Interviewer: The target is ClpS, the ATP-dependent Clp protease adapter protein from Bacillota.

Target sequence: MSQVKKEQSKKTGIKIKFKEPSLYDVIMLNDDFTTMDFVVAILTELFDKNQPEAVELMLKVHKEGQAAVARYPFDIAETKRRAAVERARAEGFPFQLRLDKV

Starting nanobody, numbered sequentially: EVQLQASGGGFVQPGGSLRLSCAASGSISSLSAVGWFRQAPGKEREFVSAIFLNIGDISYYADSVKGRFTISRDNSKNTVYLQMNSLRAEDTATYYCAPLEGMRPLSSIDYWGQGTQVTVSS

Folding the sequences together gives this model.
């Protein structure tokens, strides 16, 4: 869910409401060109994975065509997705991430 | 473009051991990872084990072989090995090795070679 709404508290008559945000899976997709070194860098630097975790995720992509790498509220998930894709395009890779609402 | 060839299969009794070899046509050090796969007659090819060479030789195993199989490499012989211990009838299959590259799916691999037959029978 992209819509986490907080109502601003005021001195009279308005209560602060907090709702749990909808969560999104960040899904890593296969392709024929993106290198392993690039993927490990993305997973460790943007998605807080260690090397064994990054390897396990890449093996899932090899076997299953995709892998869920992380779960965040929309704004965080989309910010990280865009950063990763921008970095991939700067290096000439077709690397793609998809967001799936949980 | 490195091609890999599996060898070392044979006939063993249950509980026996075999070591398979995966020899490379080019330098194995240029590969990101090597995977072992197997296919029994009438079944789909399935993952057995992988070694990720460019990030410290991290190894992975299918649940069905974990604790019994060990994958390793010897750069001086340009070869990846699969040591198979405590073999069971269910391990009977043709075994293949193949490179795993980046985000490239297994379905895109054009060459698997002839593989090497492992037969476990009492």
């Amino acid at each position: 869910m992209s819509q986490v709404k907080k109502e601003q508290s005021k001195k009279t008559g308005i209560k602060i409401k907090f709702k749990e945000p909808s969560l999104y899976d960040v899904i890593m997709l296969n392709d024929d060109f993106t290198t392993m070194d690039f993927v490990v860098a993305i997973l460790t630097e943007l998605f807080d994975k260690n090397q064994p975790e990054a390897v396990e995720l890449m093996l899932k992509v090899h076997k299953e065509g995709q892998a869920a790498v992380a779960r965040y509220p929309f704004d965080i998930a989309e910010t990280k997705r865009r950063a990763a894709v921008e970095r991939a395009r700067a290096e000439g890779f077709p690397f793609q991430l998809r967001l799936d609402k949980v | 473009e490195v091609q890999l060839q599996a060898s070392g299969g044979g006939f063993v009794q249950p509980g026996g051991s075999l070591r398979l070899s995966c020899a490379a046509s080019g330098s194995i050090s240029s590969l990101s990872a090597v995977g072992w796969f197997r296919q029994a007659p009438g079944k789909e090819r399935e993952f057995v084990s992988a070694i990720f060479l460019n990030i410290g030789d991290i190894s992975y195993y299918a649940d069905s072989v974990k604790g019994r199989f060990t994958i390793s490499r010897d750069n001086s012989k340009n070869t990846v090995y699969l040591q198979m211990n405590s073999l069971r009838a269910e391990d009977t299959a043709t075994y293949y090795c193949a490179p795993l590259e980046g985000m490239r799916p297994l379905s895109s691999i054009d060459y698997w070679g002839q593989g090497t037959q492992v037969t476990v029978s009492s």

Designer: All structures and binding effects here are computed, not measured.

Interviewer: The first mutant has lysine in place of Leu106, a CDR3 residue resting against the target's His62 and Lys63. Is it predicted to strengthen or weaken binding?

Designer: To weaken it greatly, with no reliable pose. A positive charge beside the target's Lys63 is probably unwelcome.

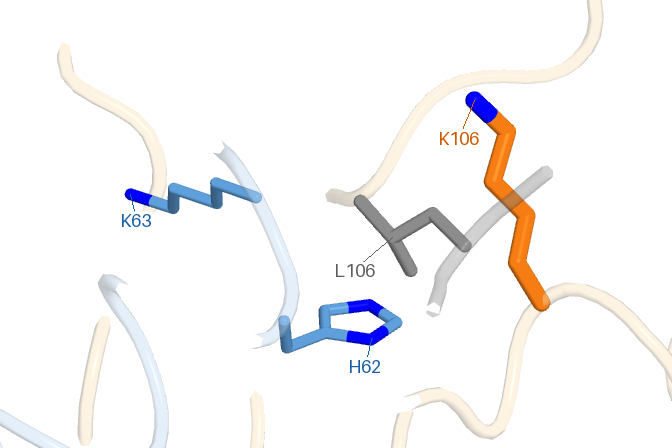
Lysine replacing Leu106 near His62 and Lys63, with the old side chain gray, the new orange and target residues blue. Dashes in these pictures mark polar contacts in a single prediction; the text goes by what most predictions agree on, which may be fewer bonds.

Interviewer: Should I order valine in place of Arg104, whose backbone hydrogen-bonds to the target's Asp31 and His62?

Designer: No, predicted binding is far worse, and the pose is uncertain. Branched valine may strain that backbone, and it removes a positive charge near the target's aspartates.

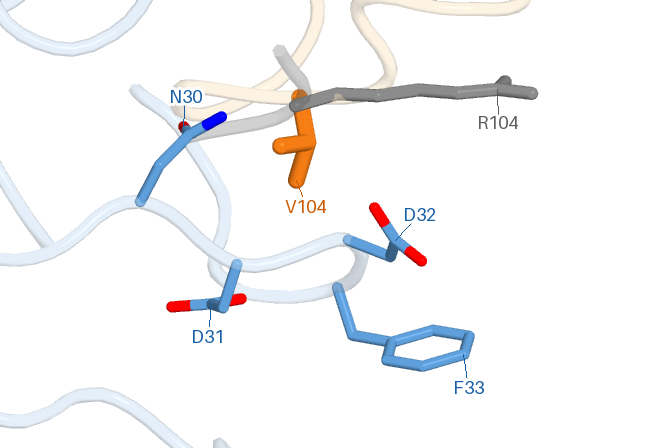
Valine replacing Arg104, with target residues Asn30 to Phe33.

Interviewer: Take leucine in place of Ile55, tyrosine in place of Ile58 and asparagine in place of Glu101. Both CDR2 isoleucines touch the target's Val55, Ile58 also meets Gln51 and Pro52, and Glu101 grazes His62. Up, down or flat?

Designer: Down, by prediction. Without a dependable pose, I can't separate the three effects.

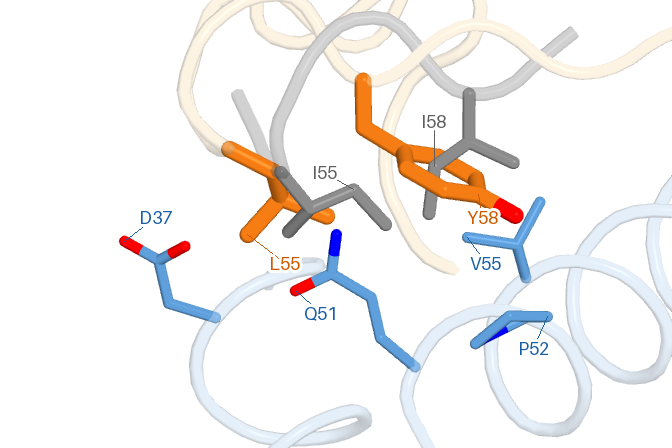
Tyrosine replacing Ile58 and leucine replacing Ile55, with the target's Asp37, Gln51, Pro52 and Val55.

Interviewer: Gly102's backbone hydrogen-bonds to the target's His62. Does leucine in its place strengthen or weaken predicted binding?

Designer: It weakens it sharply, and no convincing pose emerges. The loop probably needs glycine's small size or flexibility here.

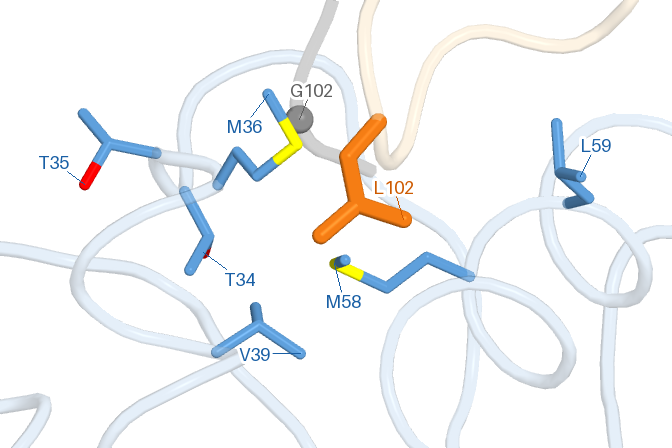
Leucine replacing Gly102, with the target's Thr34, Thr35, Met36, Val39, Met58 and Leu59.

Interviewer: Consider tyrosine in place of Ile55, lysine in place of Arg104 and phenylalanine in place of Leu106. The old residues touch the target's Val55, Asp31 and His62, and His62 and Lys63, respectively. Better or worse?

Designer: Predicted binding is better, so this becomes the parent sequence. Tyr55 reaches the target's Met36 and Val40 as well as Val55, and hydrogen-bonds to Asp37. Lys104 keeps the backbone bonds and adds contact with Asp32, while Phe106 keeps leucine's partners. The binder's Leu100 leaves His62, and Met103 loses its backbone bond to Thr34. No single replacement can take the credit yet.

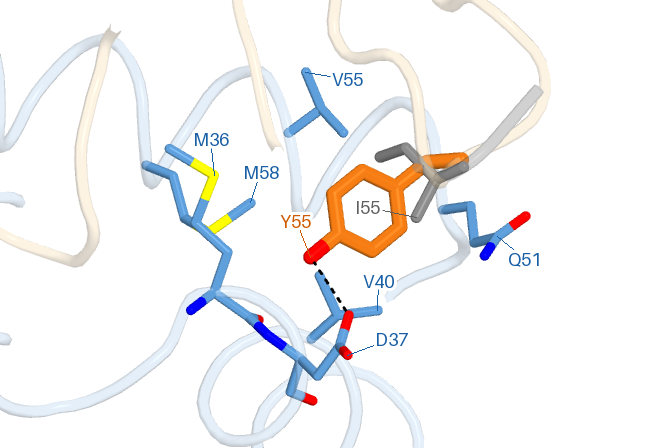
Tyrosine replacing Ile55, with the target's Met36, Asp37, Val40, Gln51, Val55 and Met58.

Interviewer: Proline in place of that Tyr55, which spans the target's Met36, Asp37, Val40 and Val55: up, down or flat?

Designer: Down in the prediction. Proline touches only the target's Gln51. It apparently lacks the reach to cover the hydrophobic patch, and it has no hydroxyl to offer Asp37.

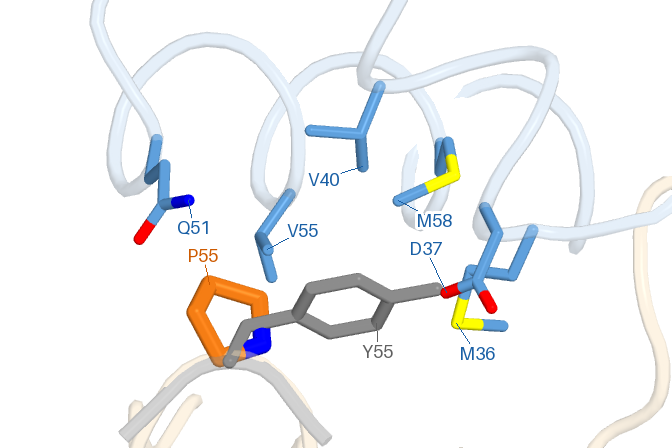
Proline replacing Tyr55, with the target's Met36, Asp37, Val40, Gln51, Val55 and Met58.

Interviewer: Ile58 now lies against the target's Pro52 and Val55. Is leucine in its place expected to strengthen or weaken binding?

Designer: To strengthen it, and the parent sequence takes it on. Leu58 keeps those partners and reaches the target's Gln51, as the binder's Tyr55 now does too. Branching farther from the backbone may fit this helix surface better.

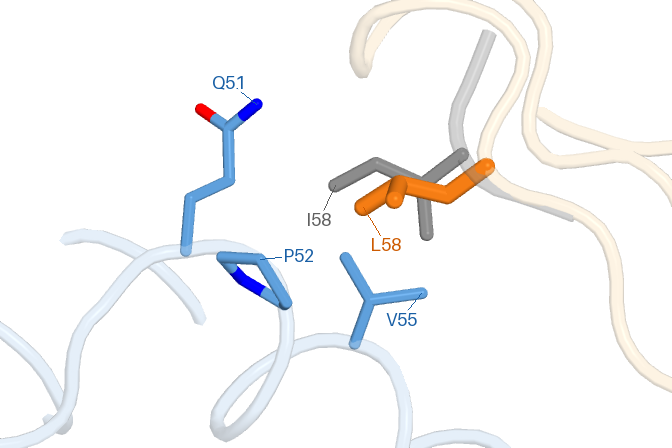
Leucine replacing Ile58, with the target's Gln51, Pro52 and Val55.

Interviewer: Would you order aspartate in place of Phe52, valine in place of Tyr55 and leucine in place of Pro105? Both rings touch the target's Met36 and Val55, Phe52 also meets Leu59, and Pro105 contacts Asn30.

Designer: No, modelled binding is far worse, with no trustworthy pose. Removing both rings and putting a charge against hydrophobic residues is plausibly costly, though the proline replacement could also contribute.

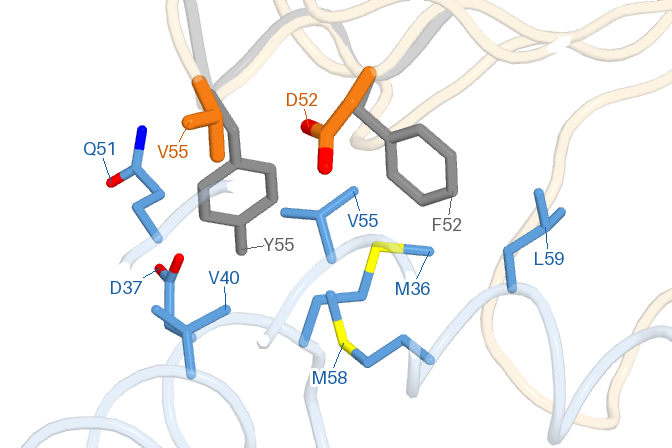
Valine replacing Tyr55 and aspartate replacing Phe52, laid onto the parent's pose near the target's Met36, Asp37, Val55 and Leu59.

Interviewer: Phe106 sits against the target's His62 and Lys63. With leucine back in its place, is it up, down or flat?

Designer: Predicted binding goes down. Leucine has the same partners, and the binder's Leu100 and Met103 even recover their lost contacts, so the contacts don't explain it. The broader ring may simply cover those target side chains better.

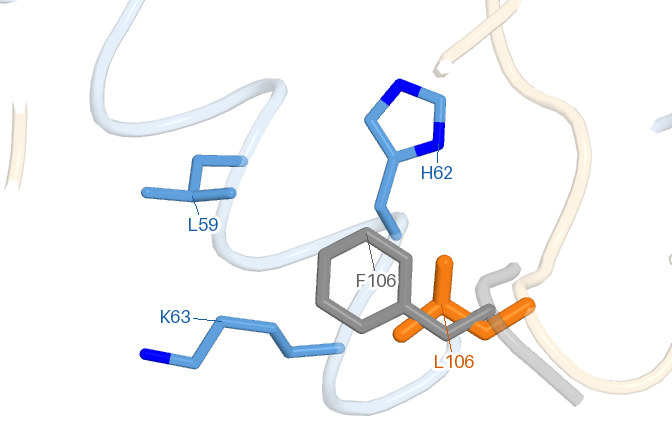
Leucine replacing Phe106, with the target's Leu59, His62 and Lys63.

Interviewer: Met103 nestles among the target's Met28, Asn30, Asp31, Thr34, Val39 and Val61. Should leucine in its place strengthen or weaken binding?

Designer: It is predicted to strengthen it, and joins the parent sequence. Leu103 stops packing against Asp31 but keeps the backbone bond to it, and adds the target's Phe95. Elsewhere, the binder's Ala33 meets Met36, while Tyr60 loses its hydrogen bond to Pro52. Branched leucine probably fills this largely hydrophobic pocket more snugly.

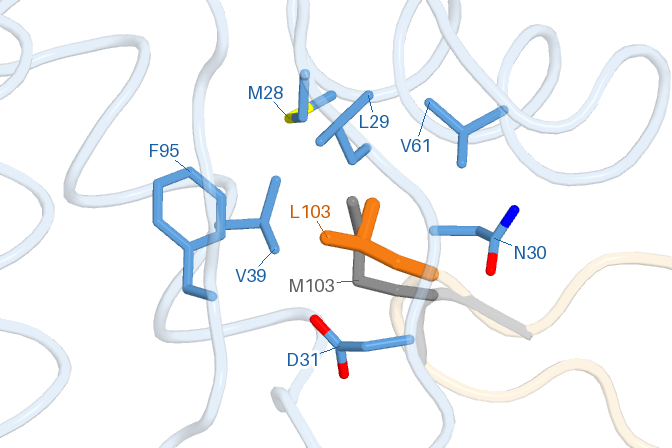
Leucine replacing Met103, with the target's Met28, Leu29, Asn30, Asp31, Val39, Val61 and Phe95.

Interviewer: Is asparagine in place of Leu103, in that same pocket, better or worse to order?

Designer: Far worse, according to the prediction. Asn103 hydrogen-bonds to the target's Leu29, Asp31 and Thr34, but the hydrophobic packing disappears. Although the two residues are similar in shape, polar bonds seem a poor substitute for burying a nonpolar side chain.

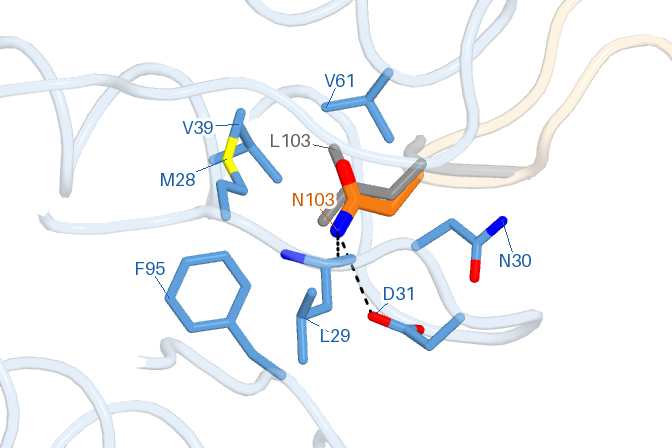
Asparagine replacing Leu103, with the target's Met28, Leu29, Asn30, Asp31, Val39, Val61 and Phe95.

Interviewer: Try aspartate in place of Ser32, histidine in place of Gly56 and isoleucine in place of Leu58. Ser32, in CDR1, touches the target's Met36, Gly56 skims Gln51, and Leu58 meets Pro52 and Val55. Up, down or flat?

Designer: Flat, as predicted, so the parent sequence stays. Asp32 and Ile58 keep those partners, and His56 hydrogen-bonds to Gln51. The binder's Tyr60 gains bonds to the backbone of Pro52 and Glu56, while Ala33 leaves Met36. Gains may be offsetting the loss of leucine.

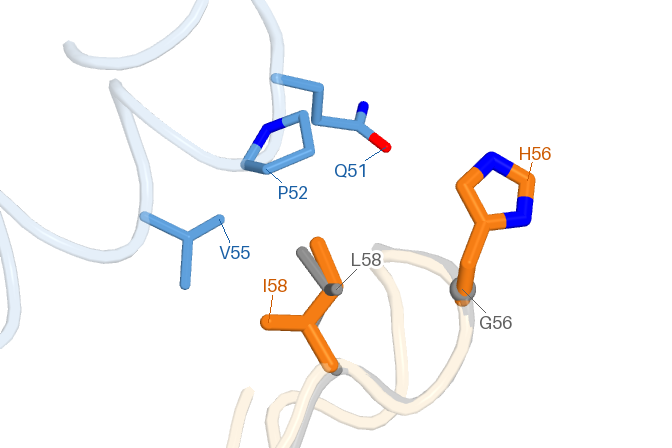
Isoleucine replacing Leu58 and histidine replacing Gly56, with the target's Gln51, Pro52 and Val55.

Interviewer: Does valine in place of Leu58, beside the target's Pro52 and Val55, strengthen or weaken computed binding?

Designer: It weakens it. Val58 makes no consistent contact with the target, probably because it is too short.

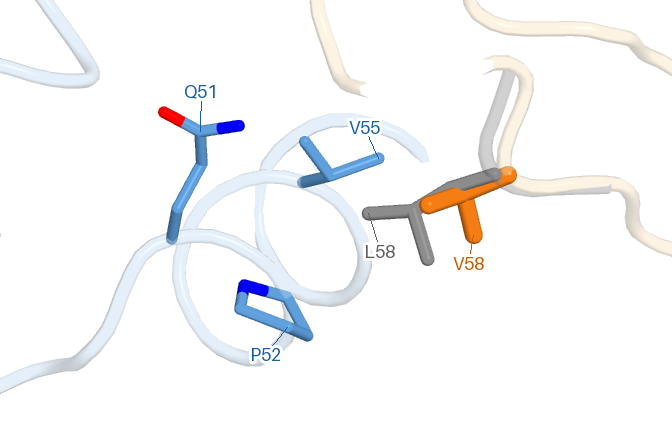
Valine replacing Leu58, with the target's Gln51, Pro52 and Val55.

Interviewer: Should I order tyrosine in place of Gly102, the residue whose backbone bonds to the target's His62?

Designer: No, expect far worse binding. Tyr102 lies against the target's Asp32, Phe33 and Thr35, and the His62 bond is gone. The binder's Glu101 and Leu103 gain contacts, but Phe52 and Tyr55 lose some. The added bulk seems to shift the whole fit.

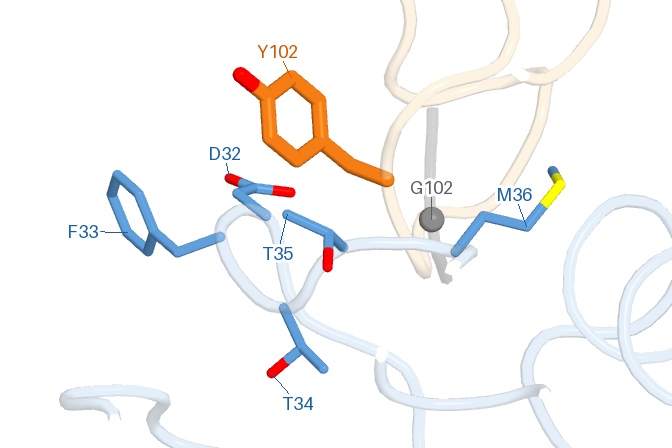
Tyrosine replacing Gly102, with target residues Asp32 to Met36.

Interviewer: Take isoleucine in place of Tyr55, glycine in place of Glu101 and leucine in place of Phe106. Tyr55 covers the target's patch around Met36 and Asp37, Glu101 brushes Asp32, Met36 and His62, and Phe106 meets His62 and Lys63. Up, down or flat?

Designer: Steeply down in the prediction. Ile55 touches only the target's Gln51, Gly101's backbone bonds to His62, and Leu106 keeps the same partners. Leucine there already fares worse alone, and losing tyrosine's contacts probably adds to the cost.

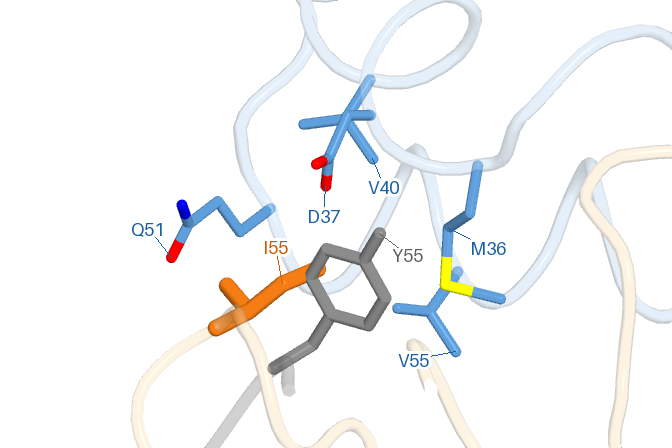
Isoleucine replacing Tyr55, with the target's Met36, Asp37, Val40, Gln51 and Val55.

Interviewer: Is glycine in place of Leu103, which fills the pocket by the target's Val39, Val61 and Phe95, predicted to strengthen or weaken binding?

Designer: To weaken it severely, with no credible pose. Glycine presumably leaves the pocket empty and loosens the loop.

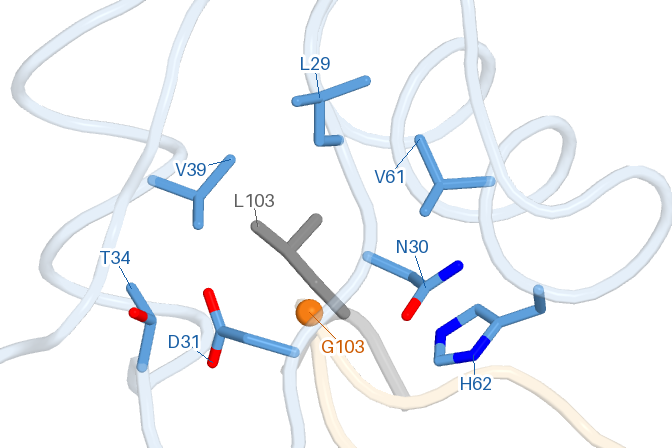
Glycine replacing Leu103, laid onto the parent's pose near the target's Asn30, Asp31, Thr34, Val39 and Val61.

Interviewer: What about valine in place of Leu58, with asparagine in place of both Glu101 and Phe106? Leu58 touches the target's Pro52 and Val55, Glu101 has only glancing contacts, and Phe106 meets His62 and Lys63. Better or worse?

Designer: Predicted binding is far worse, and the pose is unresolved. Val58 is unfavorable alone, and small, polar Asn106 probably can't replace the ring. Asn101's share is unknown.

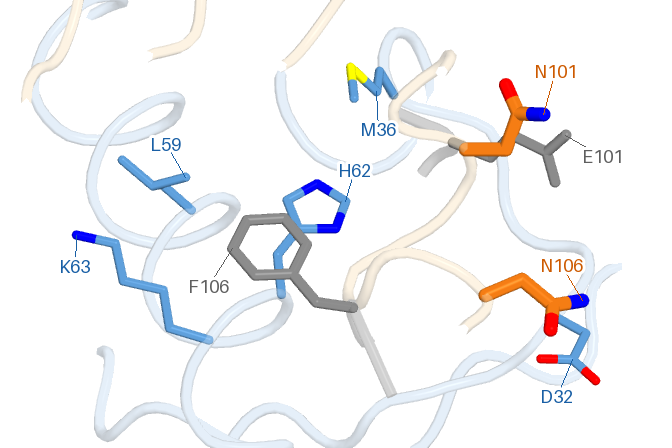
Asparagines replacing Phe106 and Glu101, laid onto the parent's pose near the target's Asp32, Met36, Leu59, His62 and Lys63.

Interviewer: Which design comes out best overall?

Designer: The one carrying Tyr55, Leu58, Leu103, Lys104 and Phe106. It has a confidently modelled interface and is predicted to bind far better than the starting nanobody.

Final sequence: EVQLQASGGGFVQPGGSLRLSCAASGSISSLSAVGWFRQAPGKEREFVSAIFLNYGDLSYYADSVKGRFTISRDNSKNTVYLQMNSLRAEDTATYYCAPLEGLKPFSSIDYWGQGTQVTVSS

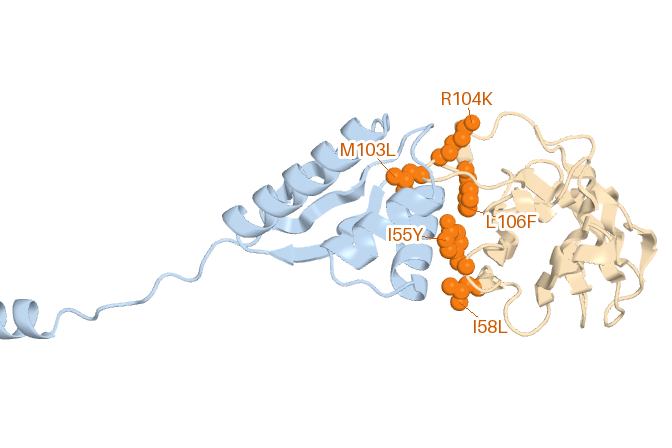
The final complex, with the target pale blue, the binder pale orange and side chains that differ from the start as orange spheres.

Interviewer: What does this target want from a binder?

Designer: In CDR3, the predictions favor leucine at 103 for the target's pocket of Met28, Val39, Val61 and Phe95, and phenylalanine at 106 against His62 and Lys63. Around them, the loop's backbone bonds to Asp31 and His62, with glycine at 102 and a long, positive side chain at 104. Lysine's advantage over arginine is not isolated.

In CDR2, they favor tyrosine at 55, covering the target's Met36, Val40 and Val55 while bonding to Asp37, and leucine at 58 against Pro52 and Val55. The binder's Phe47, Phe52 and Tyr60 add aromatic packing around the target's Leu59.

They argue against bulk at binder position 102, asparagine or glycine at 103, valine at 104, lysine at 106 and shorter side chains at 55 or 58. Extra hydrogen bonds are not predicted to make up for lost hydrophobic packing in the pocket.